# Fitting a minibinder to a YbaB/EbfC family protein

A surface that combines a helix with an exposed strand edge poses a mixed chemical problem. Nonpolar side chains need covering, backbone groups need hydrogen-bond partners, and nearby charges must be paired or left in water. Here that surface belongs to a YbaB/EbfC DNA-binding family protein, and the binder is a 75-residue minibinder.

Target sequence: MYGNTPFGEESTTAELTPDQRKLLRRELSSVAARTRELLPGEFVVGSEITTGVDGPRATVAVQPPVGAVVSADYAVDGEVDIDETEREDLAVGLAASAALQVKEAMHDDRSPTAR

Starting binder: SYYRRLRRILREFARRIRLRRRRPRPRIRFRAPPRRGRRYSLGYDEDGELYIVFEDGEEDEEEAFEEFLESLLDF

This is the structural model for those sequences.
């Protein structure tokens, strides 16, 4: 075994090169920005790259003004690039999921209907 | 306005998603607390269409999908 770097140099994402990580981070920021554009300003949107069991994971999350946080995980399994169509669909899906949290939170508070 | 924008996004999402018989591995997984919100994932088929998979759907996926769509459109 011939590791030149003690640790810390080799990031926790063994499959991502620095260029791939920079690209993915930029694309996630674009998704977050688009999600913000789709939602009212009371929603807080953030993104991050973490390490999962199957390798790197890209996450975008939304905190609605009421209701639970919604997050979306994008599995990076050999294809690092999130193209324009995927970014739009991710943003719309995330925005819709966050909006649904608001709807469900309001519904639970207003009506004790049997459901 | 606030609620009009939320309704528009829910309608747009409902218009995009499909329930497919055969689907590739999901690429997007959504997390919500286990209340009324079911855990679900989104994936793309080879035609580029967006489809939904319910992660707890060991039984009636079609009923779960109809209920989900109704919740999107009934806002």
């Amino acid at each position: 075994m011939y590791g030149n770097t003690p640790f810390g140099e080799e990031s926790t994402t063994a499959e991502l090169t620095p260029d791939q990580r920079k690209l993915l981070r930029r694309e996630l920021s674009s998704v977050a920005a688009r999600t913000r554009e789709l939602l009212p300003g009371e929603f807080v949107v953030g993104s991050e790259i973490t390490t999962g069991v199957d390798g790197p994971r890209a996450t975008v999350a939304v905190q609605p003004p009421v209701g639970a946080v919604v997050s979306a995980d994008y599995a990076v399994d050999g294809e690092v690039d999130i193209d324009e169509t995927e970014r739009e669909d991710l943003a719309v899906g995330l925005a819709a999921s966050a909006a649904l949290q608001v709807k469900e939170a309001m519904h639970d508070d207003r009506s004790p209907t049997a459901r | 306005s606030y609620y009009r924008r939320l309704r528009r996004i829910l309608r747009e999402f409902a218009r995009r998603i499909r329930l497919r018989r055969r689907r590739p591995r999901p690429r997007i997984r959504f997390r919500a607390p286990p209340r009324r919100g079911r855990r679900y994932s989104l994936g793309y088929d080879e035609d580029g269409e967006l489809y939904i998979v319910f992660e707890d759907g060991e039984e009636d996926e079609e009923e779960a999908f109809e209920e989900f769509l109704e919740s999107l459109l009934d806002f």

All structures and binding effects here are computed, so experiments could tell a different story. Each design is made from the current lead, initially the starting binder, and edits always refer to binder positions.

## 1. R27H and R36I

The variant with R27H and R36I is predicted to bind about as well as the current lead. In binder strand 2, Arg27 forms salt bridges with target Glu79 and Glu86 and hydrogen bonds with Tyr74 and Ala75, whereas histidine only grazes Tyr74. Loop residue Ile36 gives up arginine's contacts with target His107 and Asp108. Both arginines seem dispensable, perhaps because water competes for their partners.

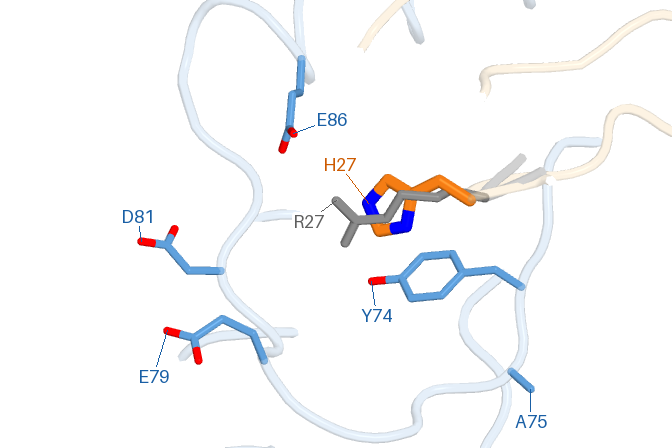
R27H, with the old side chain in gray, the new one in orange, and target residues including Tyr74, Glu79 and Glu86 in blue. Only one of the repeated predictions is pictured each time, with dashes for its possible hydrogen bonds; only those that persist from model to model count as bonds in the text.

## 2. Y2V and R25W

The sequence containing Y2V and R25W is modelled to bind more loosely. Tyr2, at the start of binder helix 1, lies against target Pro40, Glu42 and Phe43, while the shorter valine scarcely reaches Pro40. Binder loop position 25 makes no lasting contact before or after. Losing the ring is the likelier cause, though the edits are not separated.

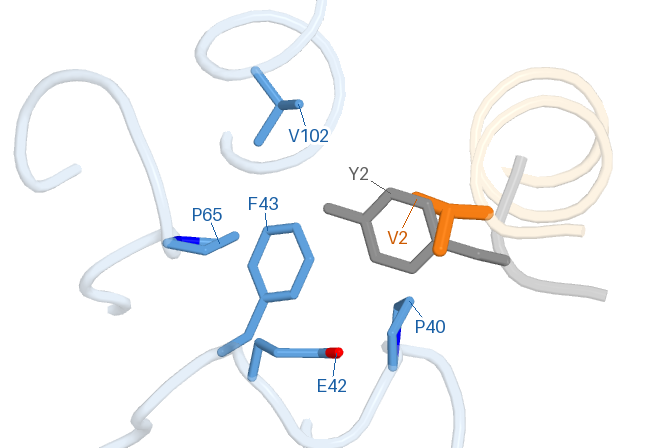
Y2V beside target Pro40, Glu42 and Phe43.

## 3. L10Y and P33W

Together, L10Y and P33W push predicted binding downward. Leu10 in binder helix 1 covers target Ala96 and Ala99; tyrosine leaves Ala96, hydrogen-bonds to the Ala99 backbone and reaches Lys103. In the binder loop, Trp33 trades contact with target Ala68 for hydrogen bonds to Val69 and Ser71. Binder Ile9, Phe13 and Arg16 also lose contacts, suggesting that the added bulk unseats the helix.

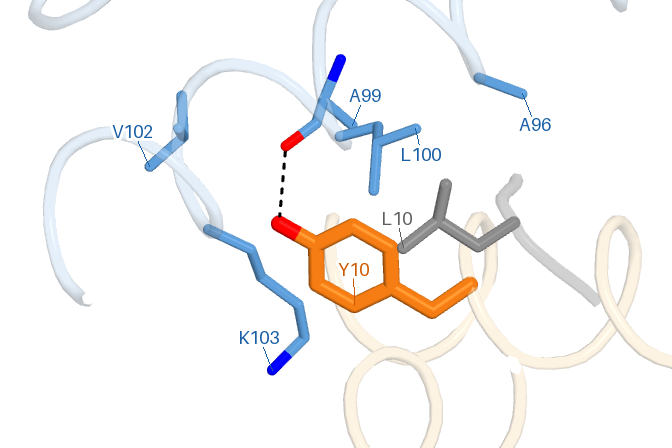
L10Y beside target Ala96, Ala99 and Lys103.

## 4. R5K and I28D

R5K with I28D looks roughly neutral in the prediction. Lys5 in binder helix 1 does what arginine does, resting on target Pro40 and hydrogen-bonding to the Glu37 backbone. In strand 2, the charged Asp28 loses isoleucine's nonpolar contact with target Leu90, and its neighbour Arg27 releases target Tyr74 and Ala75. Binder Tyr44 picks up contacts around Leu90, which may compensate.

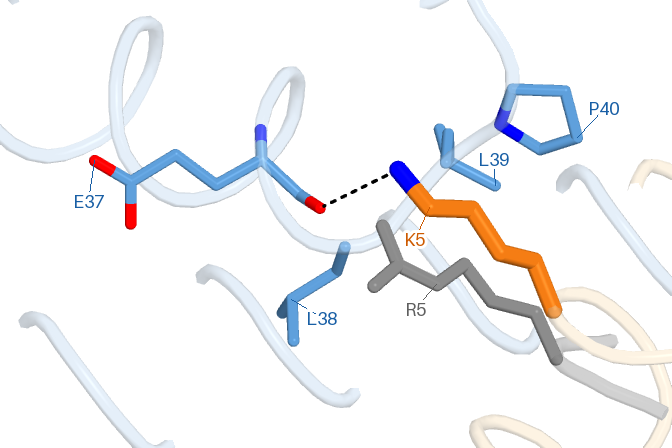
R5K beside target Glu37 and Pro40.

## 5. F13S and F30Q

F13S with F30Q brings a large loss of predicted affinity. In the current lead, Phe13 of helix 1 covers target Val92, Gly93 and Ala96, while Phe30 of strand 2 sits among target Ala72, Leu90, Gly93 and Leu94. Polar replacements probably dismantle this hydrophobic centre. The variant cannot be placed reliably, so its contacts are unknown, as is each edit's share of the loss.

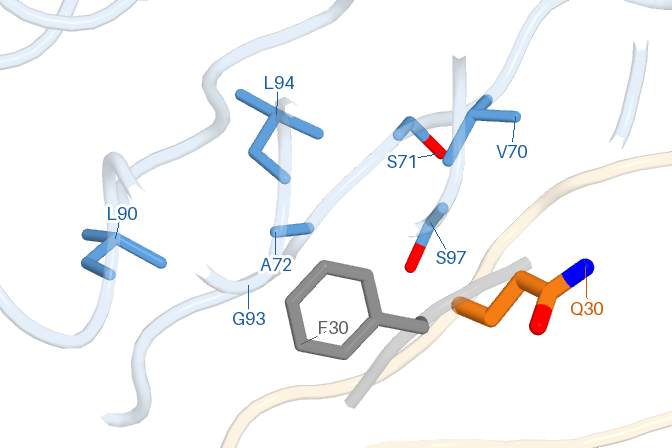
F30Q, laid onto the earlier design's pose, near target Ala72, Leu90, Gly93 and Leu94.

## 6. F13G and P33I

With F13G and P33I, the complex is expected to form far less readily, and no trustworthy binding arrangement emerges. Glycine removes the ring over target Gly93 and tends to destabilize helices, while isoleucine replaces the loop proline that touches target Ala68. This design and the previous one both lack binder Phe13, which implicates that residue without isolating it.

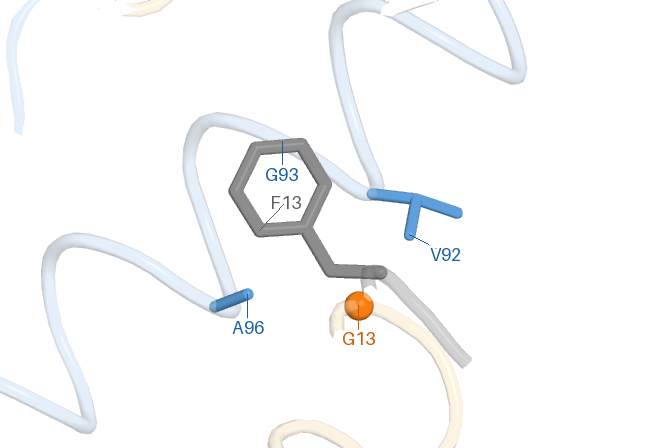
F13G with target Val92, Gly93 and Ala96.

## 7. Y2L and F30I

The variant with Y2L and F30I is predicted to bind more weakly than the current lead. Binder Leu2 keeps target Pro40 but loses Glu42 and Phe43. Binder Ile30 keeps target Ala72, Leu90 and Gly93 but loses Leu94. Both replacements are hydrophobic, so the reach and flat face of a ring seem to matter at one or both positions.

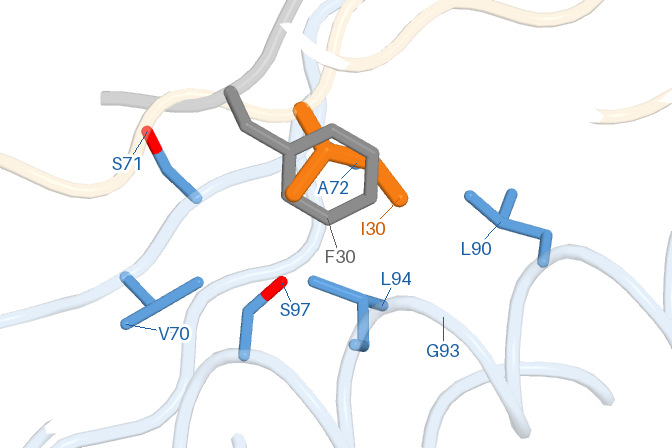
F30I among target Ala72, Leu90, Gly93 and Leu94.

## 8. A32V

The sequence containing A32V is modelled to bind far more tightly, and it becomes the current lead. Just beyond binder strand 2, alanine brushes target Val69 and Gln101, while valine brushes Val70, Ser97 and Gln101. Binder Arg35 loses its salt bridge to target Asp108. These contacts do not explain so large a gain. Valine may fill space better, or its branching may favor an extended backbone.

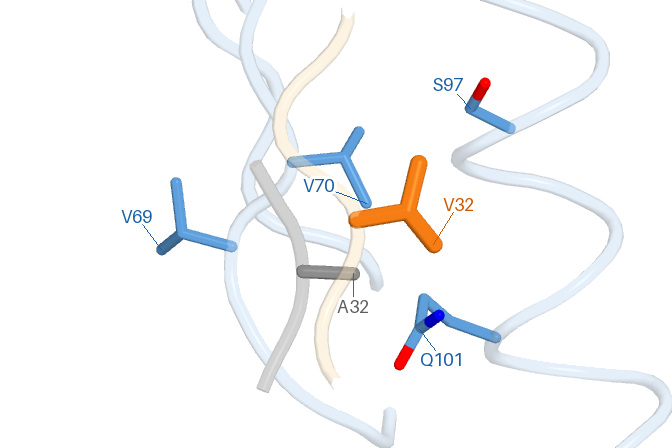
A32V near target Val69, Val70, Ser97 and Gln101.

## 9. L6I and P34G

L6I and P34G together lower predicted binding. Leu6 in binder helix 1 spans target Pro40, Phe43, Ala99 and Val102; isoleucine, branching nearer the backbone, retains only Phe43 and Ala99. Binder loop position 34 has no persistent contact either way. A poorer fit at position 6 is plausible, although glycine could also make the loop costlier to order.

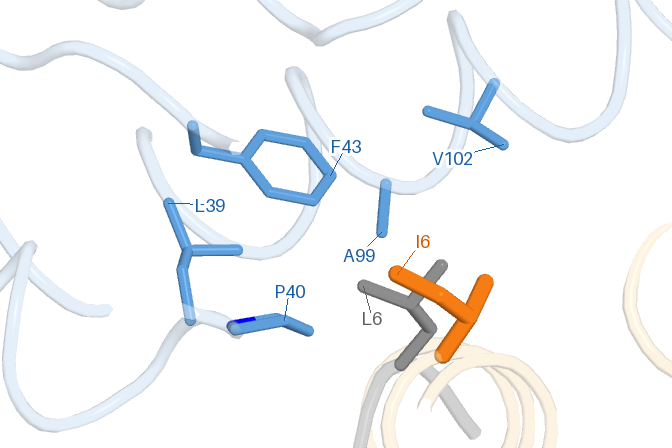
L6I among target Pro40, Phe43, Ala99 and Val102.

## 10. Y3R and R29K

Y3R with R29K seems to leave computed binding about where it is. Arg3 in binder helix 1 loses tyrosine's contact with target Met106, apparently at little cost. Binder position 29 pairs with target Asp73 through backbone atoms, so lysine maintains that link between the strands just as arginine does.

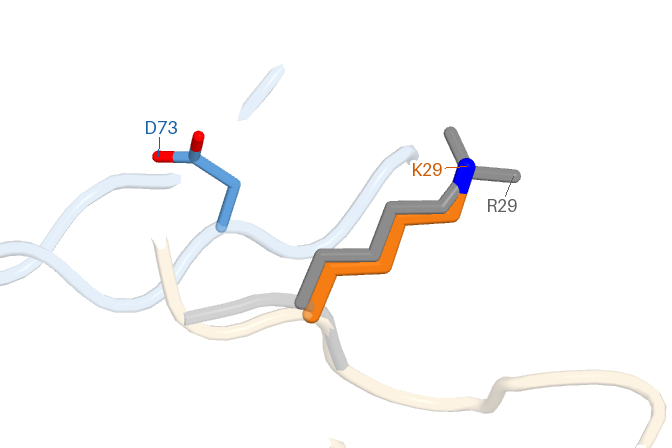
R29K opposite target Asp73.

## 11. R27P

R27P causes a steep fall in predicted affinity. In the current lead, Arg27 engages target Tyr74, Glu79, Asp81 and Glu86, whereas proline merely skims Tyr74. Histidine gives up similar contacts without evident penalty in design 1, so lost salt bridges are an insufficient explanation. More likely proline, with its constrained ring and missing amide hydrogen, distorts binder strand 2.

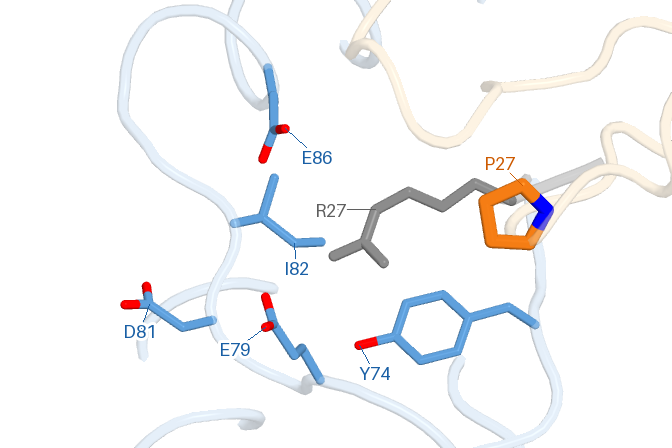
R27P near target Tyr74, Glu79, Asp81 and Glu86.

## 12. Y3F and R29A

With Y3F and R29A, the complex is expected to form about as readily. Binder Phe3 does not hold the contact with target Met106, and binder Arg27 lets go of target Tyr74. Even alanine at binder position 29 preserves the backbone hydrogen bond to target Asp73, supporting the idea that the side chain matters little there.

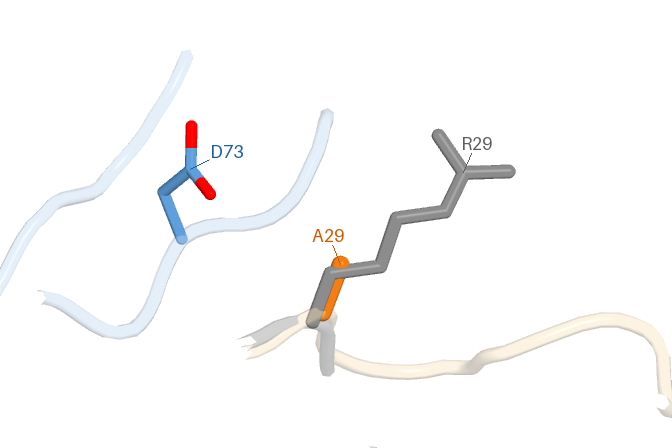
R29A opposite target Asp73.

## 13. R35H and R36P

The variant with R35H and R36P is predicted to bind much like the current lead. In the binder loop, His35 exchanges arginine's contact with target Glu104 for a hydrogen bond to Asp108, while Pro36 loses the salt bridge to that aspartate. The changes may offset each other, or these polar contacts may simply contribute little.

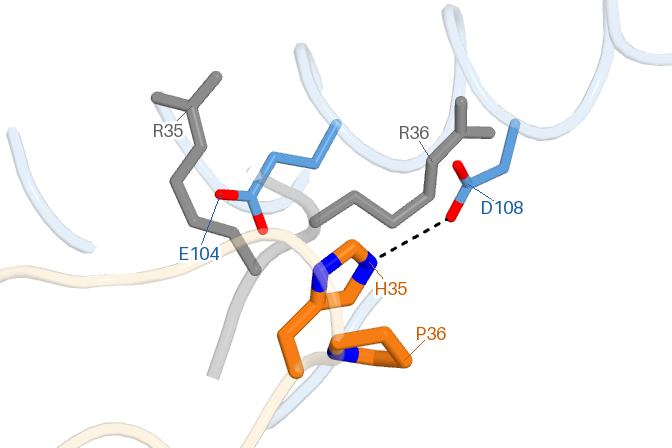
R35H and R36P near target Glu104 and Asp108.

## 14. S71E

The sequence containing S71E binds with essentially unchanged tightness in the model. Ser71 in binder helix 2 only just meets target Lys103. Glutamate might seem a natural partner for lysine, but the new hydrogen bond uses the binder's backbone and no salt bridge appears. The edit is not kept.

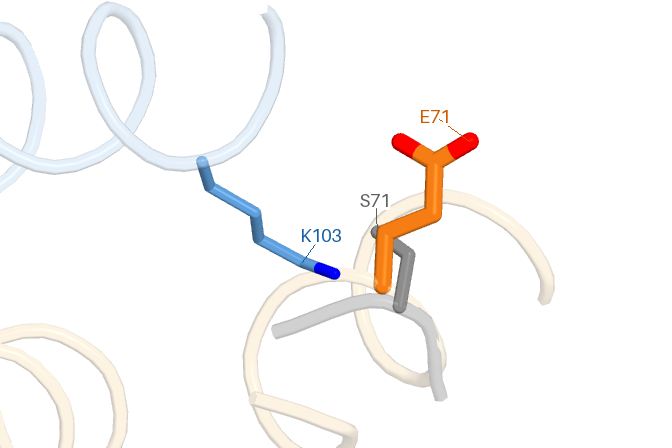
S71E beside target Lys103.

## 15. L10V

L10V moves predicted binding downward. In the current lead, Leu10 lies across target Ala96, Ala99 and Leu100, while valine reaches only Ala96 and is also less comfortable in a helix. Taken with the bulkier tyrosine in design 3, this single edit suggests that leucine is well matched to the gap between the helices.

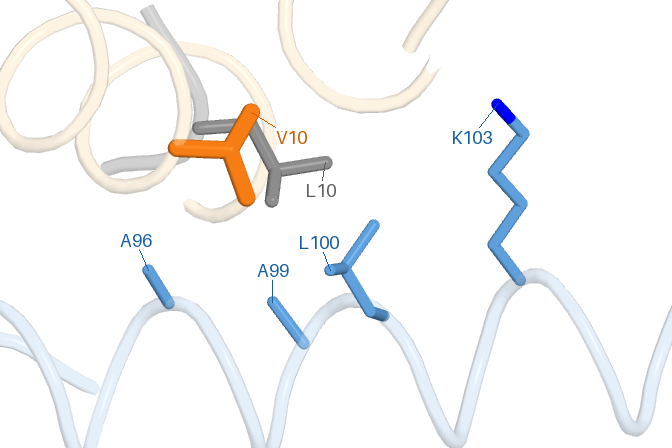
L10V facing target Ala96, Ala99 and Leu100.

## 16. R35S and D74N

R35S with D74N appears to help predicted binding, and both edits pass into the current lead. Binder Ser35 hardly touches target Glu104, against which arginine rests, and position 74 in the binder's tail has no stable contact in either form. Binder Tyr44 gains contact with target Leu90, while binder Arg27 loses its hydrogen bond to target Tyr74. These shifts offer no clear explanation, and neither edit can be credited alone.

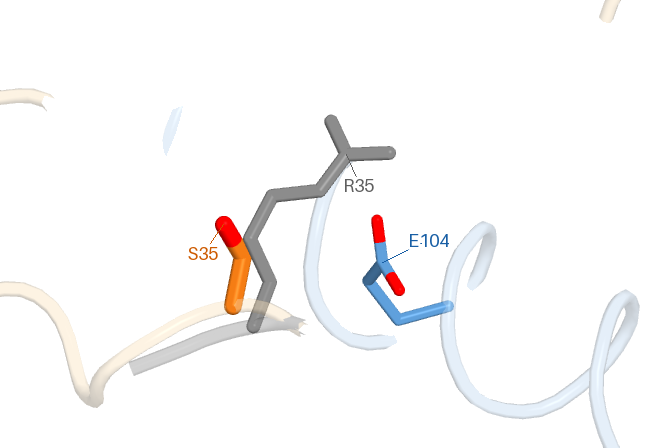
R35S beside target Glu104.

## 17. S35V and Y44I

S35V with Y44I gives a gain in predicted affinity and becomes the current lead. Binder Val35 settles against target Leu100, a nonpolar contact that serine lacks. In binder strand 3, Ile44 keeps tyrosine's contacts with target Asp89 and Leu90 but drops Glu86. Better hydrophobic coverage is a reasonable inference, though either edit could be responsible and neighbouring contacts also shift.

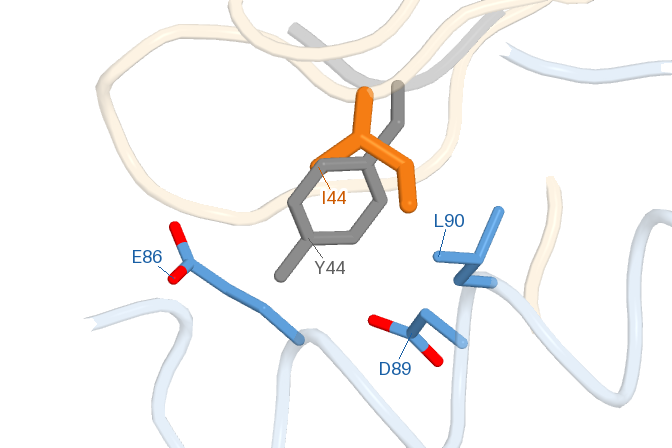
Y44I beside target Glu86, Asp89 and Leu90.

## What the target wants from a binder

Design 17 is the best overall and is predicted to bind far better than the starting binder. It carries A32V, R35V (by way of serine), Y44I and D74N.

Final binder: SYYRRLRRILREFARRIRLRRRRPRPRIRFRVPPVRGRRYSLGIDEDGELYIVFEDGEEDEEEAFEEFLESLLNF

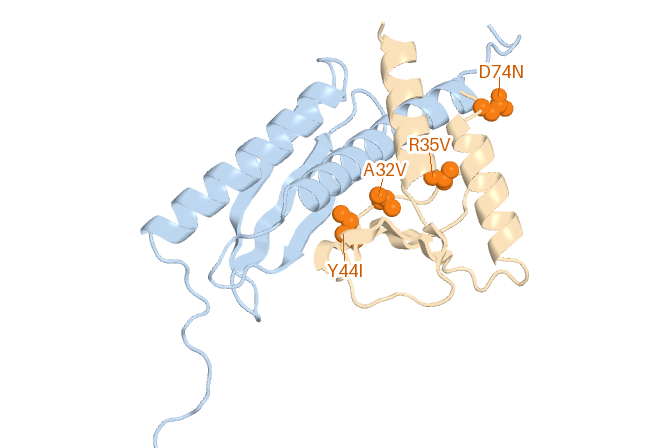
The final complex, with the target in pale blue, the binder in pale orange and side chains that differ from the start as orange spheres.

The predictions favor close hydrophobic coverage of the target helix from Leu90 to Val102, where small residues such as Gly93, Ala96 and Ala99 leave room for large partners. Binder positions 13 and 30 appear to want phenylalanine, positions 6 and 10 leucine, and position 2 an aromatic ring against the target loop around Pro40. Of these, only position 10 is tested alone.

They also favor an undistorted binder strand 2, with positions 29 and 31 pairing through their backbones to target Asp73 and Ser71. Valine at binder position 32 is the clearest single gain, while valine at 35 and isoleucine at 44 are favored as a pair. Binder positions 3, 5, 28, 29, 36 and 71 tolerate the replacements tried, and several peripheral salt bridges seem expendable.

The changes to avoid, on this computed evidence, are proline at binder position 27, small or polar replacements for the central phenylalanines, loss of the ring at position 2, and substitutes that alter the reach or shape of the leucines at 6 and 10.